Researcher: The target is a DUF7683 domain-containing protein from Microcystis aeruginosa: MNNKIDNIELIRVLVWFNKDNDDYVGEYTLNILDINELKKIFNVTDSDEQMINCYPVFVEQASYLESLLNIEIDLEKYDYFVECYGNK

The starting design is an antibody Fv, numbered sequentially along each chain: VH: EVQLVESGGALVQPGRSLRLSCAASGFNFGEANLHWVRQAPGKGLEWVSGIKRFSTGTGYADSVKGRFTISRDNAKNSLYLQVNSLRAEDTALYYCVKIYRSYYIALGDVDYDSYWGQGTLVTVSS VL: DIVMTQFPLSLPVTPGEPASISCRSSQSLVQSNGYNVLDWYLQKPGQSPQLLIYLASNRDSGVPDRFSGSGSGTDFTLKISRVEAEDVGVYYCMQVSATLTFGQGTRLEIK

The two are predicted to dock like this:
């Protein structure tokens, strides 16, 4: 995973919220991912080369993440997103 | 710079309809939760409707359910409120509101933004 | 539905003196991550509301450090350590969920 932009270390997380009341539920740090594969699954355009924007998790992304992270994703109960922030 | 510019407010008779618009710029529009909040003259703030980021859900205050419809066009960076069957109590300045919230376990921190437009005035008078 | 109650509703203050505004929620605002989803806004005369404090205690960028927020669960407080003339306006607390709910507002005036 490409974790740096101009001396800023990038941290990506899977975060999810209760669909009914939008309450925060949890997050999972994405430490071991191939960014090129992640960008392909999330249909990231060339304009976001480092995948720093927020991306929703739908059925296609959920199948990938469940296998990769060995977690259960329940799109009926929760809204999931992949988010990125700098850690320097 | 984040900008939210509302339009479409007017003086109308009861029972009529309007379409309020909010043109947004300066942020990644699709990832923002967006709301309409109104303020009647001399009164406090009242939530009207909200639409989640990536169009994943909508909500309405009981006072407007069935009459108002919120929508967003992420390609045009625009938020809309269709306001039907207007009543005198709908008279208010209508604000477009952006709320963004992100949490970080590793940093023990949060990224939170709240921005409001200038409002567009709807006056319902016979 | 969540009900937000502010007090006092009117707050005359002598310049340079402290001010305190309370906000009570009918339901706990604590999220599973420990954050309280409660914001404070200032609406100056003729202006849109401006964010002052988010998640109960975090100052927004550019907000002077004389403003501080505290509280958890159902009881929250906004404090101004030394009121200045530019602080005049109406202060609102707001809960943030899938909906937004505001307190009635507290009108702060210079005495």
């Amino acid at each position: 995973m490409n974790n740096k932009i101009d001396n800023i270390e990038l941290i990506r997380v899977l975060v999810w919220f209760n669909k009914d009341n939008d309450d925060y539920v949890g997050e999972y740090t994405l430490n071991i991912l191939d960014i090129n594969e992640l960008k392909k699954i999330f249909n990231v355009t060339d304009s976001d080369e480092q995948m720093i924007n927020c991306y929703p998790v739908f059925v296609e992304q959920a199948s990938y993440l469940e296998s990769l992270l060995n977690i259960e994703i329940d799109l009926e109960k929760y809204d999931y997103f992949v988010e990125c922030y700098g850690n320097k | 710079e984040v900008q939210l510019v509302e339009s479409g407010g007017a003086l109308v008779q009861p029972g009529r309809s309007l379409r309020l618009s909010c043109a947004a710029s300066g942020f990644n529009f699709g990832e923002a939760n967006l709301h309409w909040v109104r303020q009647a003259p001399g009164k406090g703030l009242e939530w009207v409707s909200g639409i989640k980021r990536f169009s994943t859900g909508t909500g309405y205050a009981d006072s407007v359910k069935g009459r108002f419809t919120i929508s967003r066009d992420n390609a045009k960076n625009s938020l809309y409120l269709q306001v039907n069957s207007l009543r005198a109590e709908d008279t208010a300045l209508y604000y477009c509101v952006k709320i963004y919230r992100s949490y970080y376990i590793a940093l023990g921190d949060v990224d939170y933004d709240s921005y409001w437009g200038q409002g567009t005035l709807v006056t319902v008078s016979s | 539905d969540i009900v937000m109650t502010q007090f006092p509703l009117s707050l005359p203050v002598t310049p340079g003196e402290p001010a305190s505004i309370s906000c009570r929620s009918s339901q706990s605002l604590v999220q599973s991550n420990g954050y309280n989803v409660l914001d404070w806004y200032l609406q100056k005369p003729g202006q849109s509301p401006q964010l002052l404090i988010y998640l109960a205690s975090n100052r927004d960028s550019g907000v002077p450090d004389r403003f501080s927020g505290s509280g958890s669960g159902t009881d929250f407080t906004l404090k101004i350590s030394r009121v200045e003339a530019e602080d005049v306006g109406v202060y609102y607390c707001m809960q943030v969920s899938a909906t937004l709910t505001f307190g009635q507002g507290t009108r702060l005036e210079i005495k």

How does it sit?

Modeller: Every structure and outcome here is computed, not measured. Heavy K52 and R53 form salt bridges with target D79 and E83, respectively, and heavy F54 rests against target C54, P56 and F81. In CDR-H3, heavy Y103 meets target Y24, heavy I105 meets target E27, and heavy Y104 and L107 lean on target Y85. CDR-L1 hydrogen-bonds to the backbone of target Y24 and V25.

Researcher: What does heavy R53Y+Y104F+L107I do in the first round?

Modeller: It ranks far worse than the start. Tyrosine cannot keep the salt bridge to target E83, and both other changes alter side chains touching target Y85. No reliable pose emerges, so the cause is uncertain.

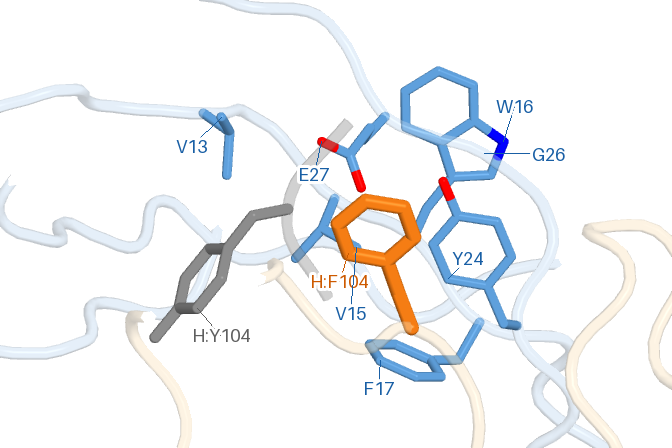
Heavy Y104F overlaid on the earlier pose near target F17, Y24 and E27, with the old side chain gray, the new orange and target residues blue. Dashes in these pictures mark polar contacts in a single prediction; the text follows the consensus of the predictions, so the two can differ.

Researcher: And heavy K52R+Y103W+Y104L?

Modeller: That comes out far behind in the prediction. Heavy K52 held target D79 and the K19 backbone, while the tyrosines lay against target Y24 and Y85. The replacements cannot be placed confidently.

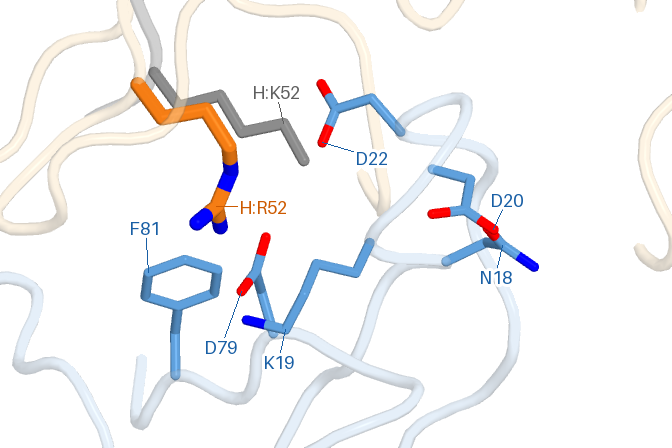
Heavy K52R overlaid on the earlier pose, near target K19 and D79.

Researcher: What about heavy F54T+Y100A with light S32H?

Modeller: By the model, it is far less likely to bind. Heavy Y100 only grazed target E83, whereas light S32 bonded to the target backbone and heavy F54 covered a hydrophobic patch. Losing that ring plausibly hurts, but the pose is unresolved.

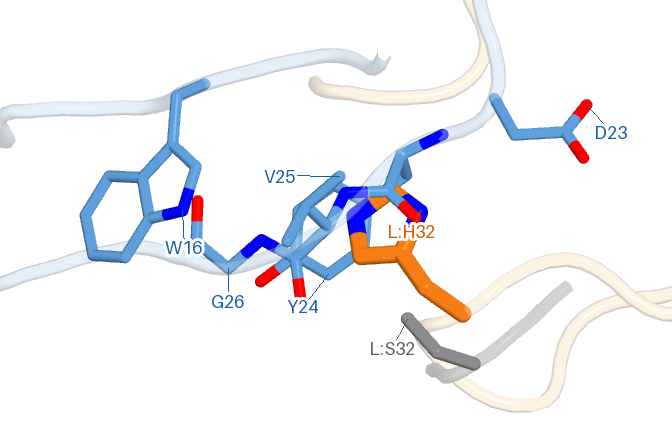
Light S32H overlaid on the earlier pose, near target Y24 and V25.

Researcher: Heavy Y104M+A106L with light A98E?

Modeller: This ranks worse. Methionine still touches target Y85, and heavy L106 gains packing and a backbone hydrogen bond with target E27. However, light E98 loses the backbone bond to target N21, and light S32 its bond to target V25, which may outweigh the gains.

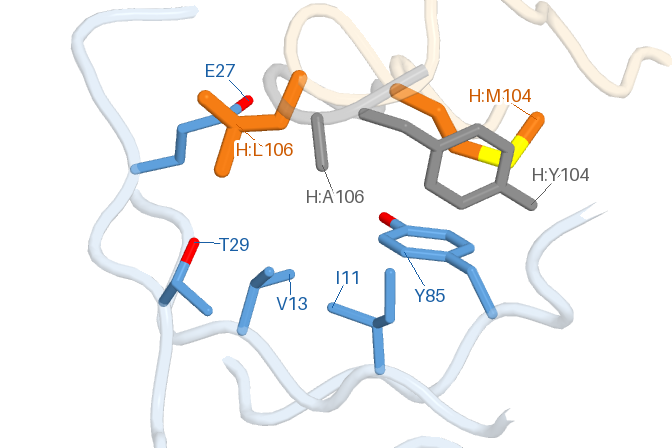
Heavy Y104M+A106L beside target I11, E27 and Y85.

Researcher: How does heavy F54A+S102R+Y104W fare?

Modeller: It is predicted to be severely damaging. Alanine removes the ring against target P56 and F81, while bulkier side chains replace those near target E83 and Y85. Without a dependable pose, lost packing and crowding are both conjecture.

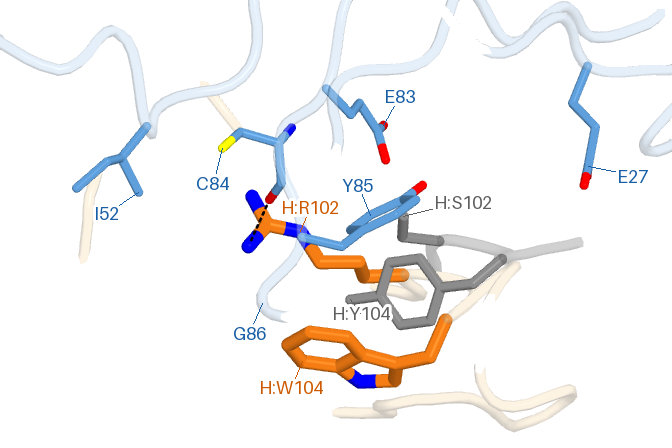
Heavy S102R+Y104W near target E27, E83 and Y85.

Researcher: And heavy K52R+Y103W+Y104F?

Modeller: It ranks worse, with no trustworthy pose. Only heavy position 104 differs from round two, which fell further, so phenylalanine may suit the spot beside target Y85 better than leucine.

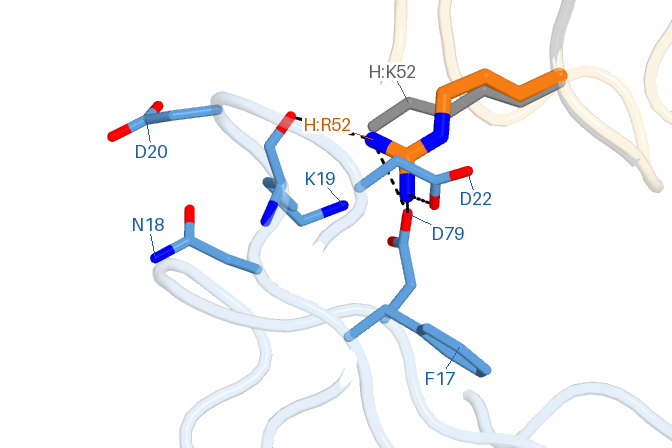
Heavy K52R near target K19, D22 and D79.

Researcher: Heavy Y103I with light S32D?

Modeller: The pair is computed to be unfavorable. Isoleucine removes an aromatic partner of target Y24, and aspartate brings negative charge toward an acidic stretch. Either could matter, but the new contacts are unclear.

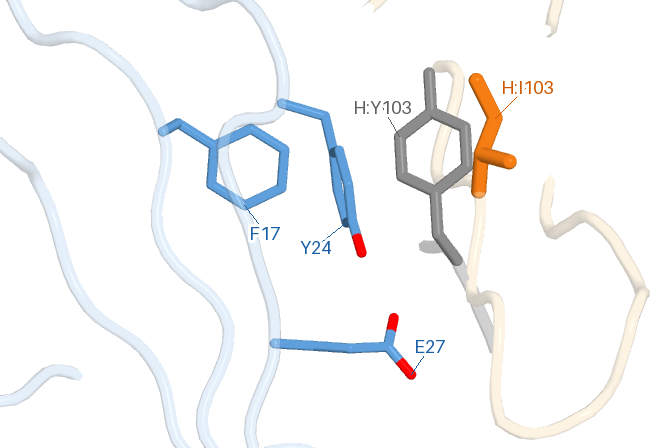
Heavy Y103I near target F17, Y24 and E27.

Researcher: Heavy Y104F with light S32A?

Modeller: That is predicted to be tolerated, ranking about level. Phenylalanine keeps the contact with target Y85, and alanine trades serine's hydrogen bonds for packing against target Y24. Neither hydroxyl seems essential, which points suspicion in round one toward heavy R53Y or L107I.

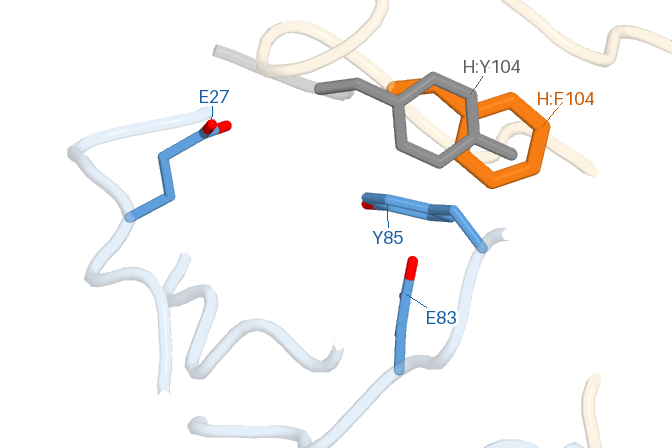
Heavy Y104F beside target E27, E83 and Y85.

Researcher: What about heavy Y104R with light S32M?

Modeller: It ranks about the same, so the start remains the working design. Arginine lies against target Y85 and adds a salt bridge to target E27. Heavy I105 loses its backbone bond to that glutamate, and methionine only brushes target Y24 and V25, so gains and losses may cancel.

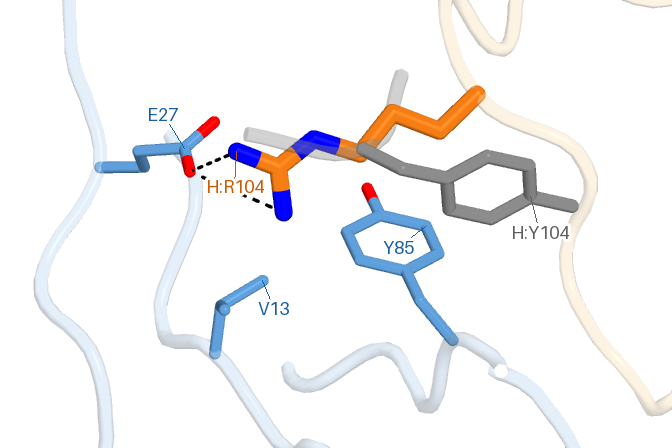
Heavy Y104R near target V13, E27 and Y85, with the old binder overlaid on the new pose.

Researcher: And heavy R53K+Y104H?

Modeller: This comes out far ahead in the prediction and becomes the working design. Lysine stays against target F81 but gives up the salt bridge to target E83, while histidine keeps touching target Y85. Nearby, the backbone of heavy I105 switches its hydrogen bond from target E27 to Y85. Heavy A106 adds another backbone bond to that tyrosine and settles against target I11. Better seating of CDR-H3 probably explains the gain, though neither change can be credited alone.

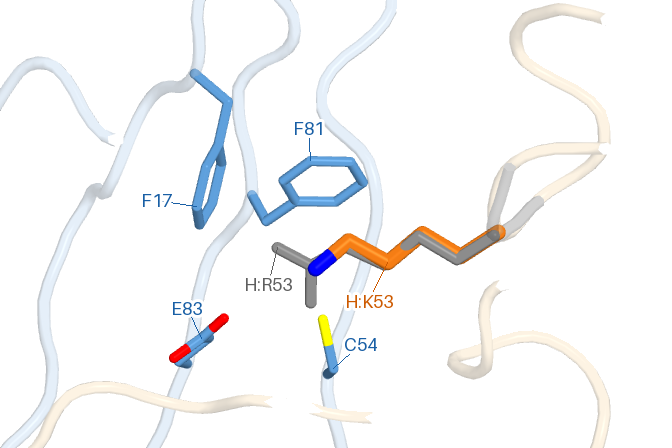
Heavy R53K beside target F17, C54, F81 and E83.

Researcher: From there, what does heavy Y103G+I105M do?

Modeller: It ranks far worse than the new working design. Glycine has no side chain to lay against target Y24, and methionine only skims target E27. The backbone bonds to target Y85 disappear, along with heavy A106's packing against target I11 and heavy S102's bond to target E83. A more flexible loop may be responsible.

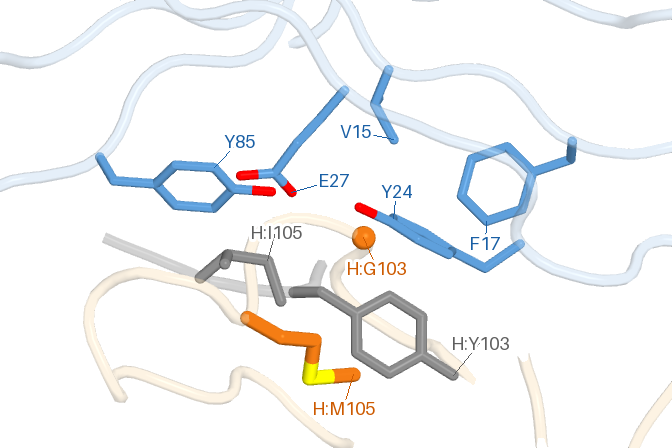
Heavy Y103G+I105M near target F17, Y24, E27 and Y85.

Researcher: And heavy Y103R+I105V, at the same positions?

Modeller: That is computed to be strongly unfavorable. Arginine rests on target F17 instead of Y24, and valine makes no lasting contact. Heavy S102 again loses target E83, heavy A106 loses target I11, and heavy N33 loses its bond to target D22. The tyrosine may help position the loop, although it never changes alone.

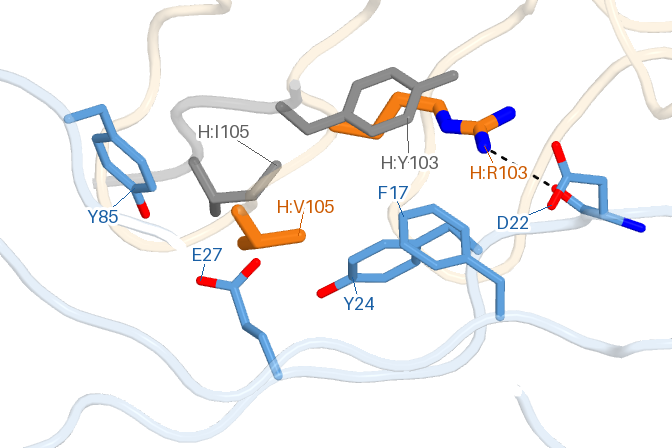
Heavy Y103R+I105V near target F17, D22, Y24 and E27.

Researcher: Heavy K53W with light Q31Y?

Modeller: Binding is far less likely, by the model. The lysine lay against target F81, and the glutamine bonded to the backbone of target Y24. Large rings may fit poorly in their place, but there is no convincing pose to show it.

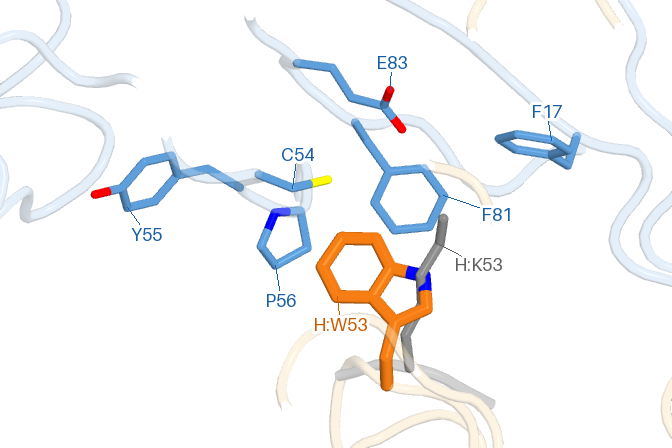
Heavy K53W near target C54, F81 and E83.

Researcher: Heavy F54W with light S32T?

Modeller: It falls far behind in the prediction. Tryptophan keeps the hydrophobic patch and adds a hydrogen bond to the backbone of target C54, while threonine retains the bond to target Y24 but not V25. Heavy K52 even gains a salt bridge to target D22. Yet heavy I105 and A106 lose their backbone bonds to target Y85, and the latter leaves target I11. Extra contacts elsewhere apparently cannot make up for loosening CDR-H3.

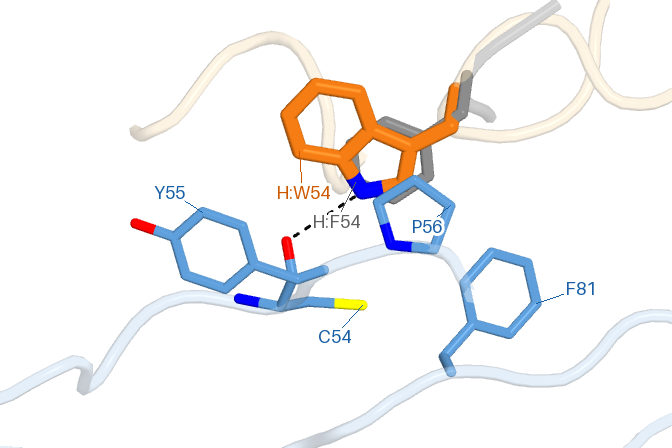
Heavy F54W beside target C54, P56 and F81.

Researcher: How about heavy E31P+R101K+I105T?

Modeller: It ranks better and becomes the working design. Threonine keeps the packing against target E27 and the backbone bond to target Y85, and adds a hydrogen bond to the glutamate, a natural partner for a hydroxyl. Proline still touches target C54 but drops the hydrogen bond there. Lysine gives up arginine's salt bridge and hydrogen bond with target D22, and heavy N28 loses its bond to target N53. Threonine's new bond or proline's rigidity may help, but the contacts alone do not explain the net gain.

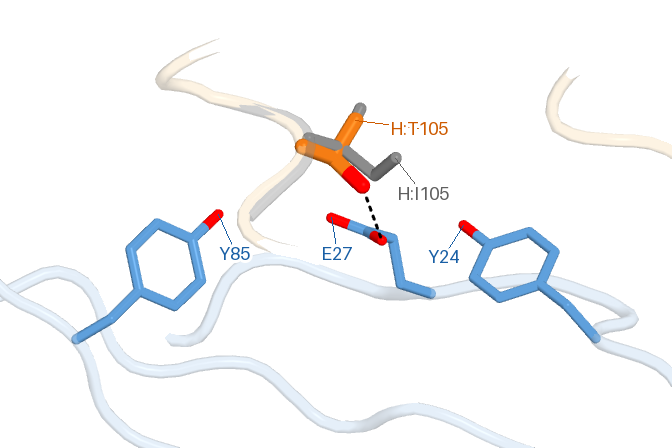
Heavy I105T beside target Y24, E27 and Y85.

Researcher: Which design is best overall?

Modeller: The one carrying heavy E31P+R53K+R101K+Y104H+I105T, with the light chain unchanged. It ranks far better than the start, and its predicted interface is confident: VH: EVQLVESGGALVQPGRSLRLSCAASGFNFGPANLHWVRQAPGKGLEWVSGIKKFSTGTGYADSVKGRFTISRDNAKNSLYLQVNSLRAEDTALYYCVKIYKSYHTALGDVDYDSYWGQGTLVTVSS VL: DIVMTQFPLSLPVTPGEPASISCRSSQSLVQSNGYNVLDWYLQKPGQSPQLLIYLASNRDSGVPDRFSGSGSGTDFTLKISRVEAEDVGVYYCMQVSATLTFGQGTRLEIK

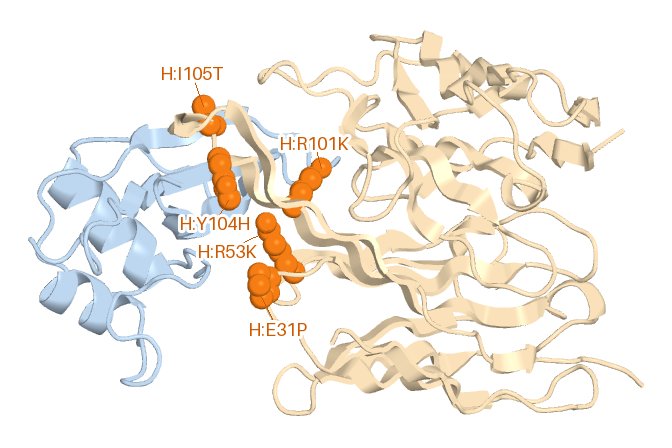
The final complex, with the target pale blue, the binder pale orange and side chains that differ from the start as orange spheres.

Researcher: What does this target want from a binder?

Modeller: The predictions favor a closely seated CDR-H3, with the backbone of heavy 105 and 106 bonded to target Y85 and nonpolar heavy A106 and L107 against target I11. The best design offers target E27 a hydroxyl at heavy 105 and has histidine at heavy 104, where phenylalanine and arginine also appear tolerated in the starting design.

They also favor keeping aromatic heavy Y103 against target F17 and Y24, and heavy F54 on target C54, P56 and F81. Lysine suits heavy 52, pairing with target D79, and heavy 53, lying along target F81. Light Q31, S32 and A98 supply hydrogen bonds to the target backbone, though the serine seems replaceable.

Designs that replace heavy F54 or Y103, even with tryptophan, or put an aromatic ring at heavy 53 all rank worse. Those changes always come with others, so avoiding them is an inference. Despite this acidic surface, the predictions do not simply reward salt bridges: both advances give one up while gaining or preserving the backbone bonds to target Y85.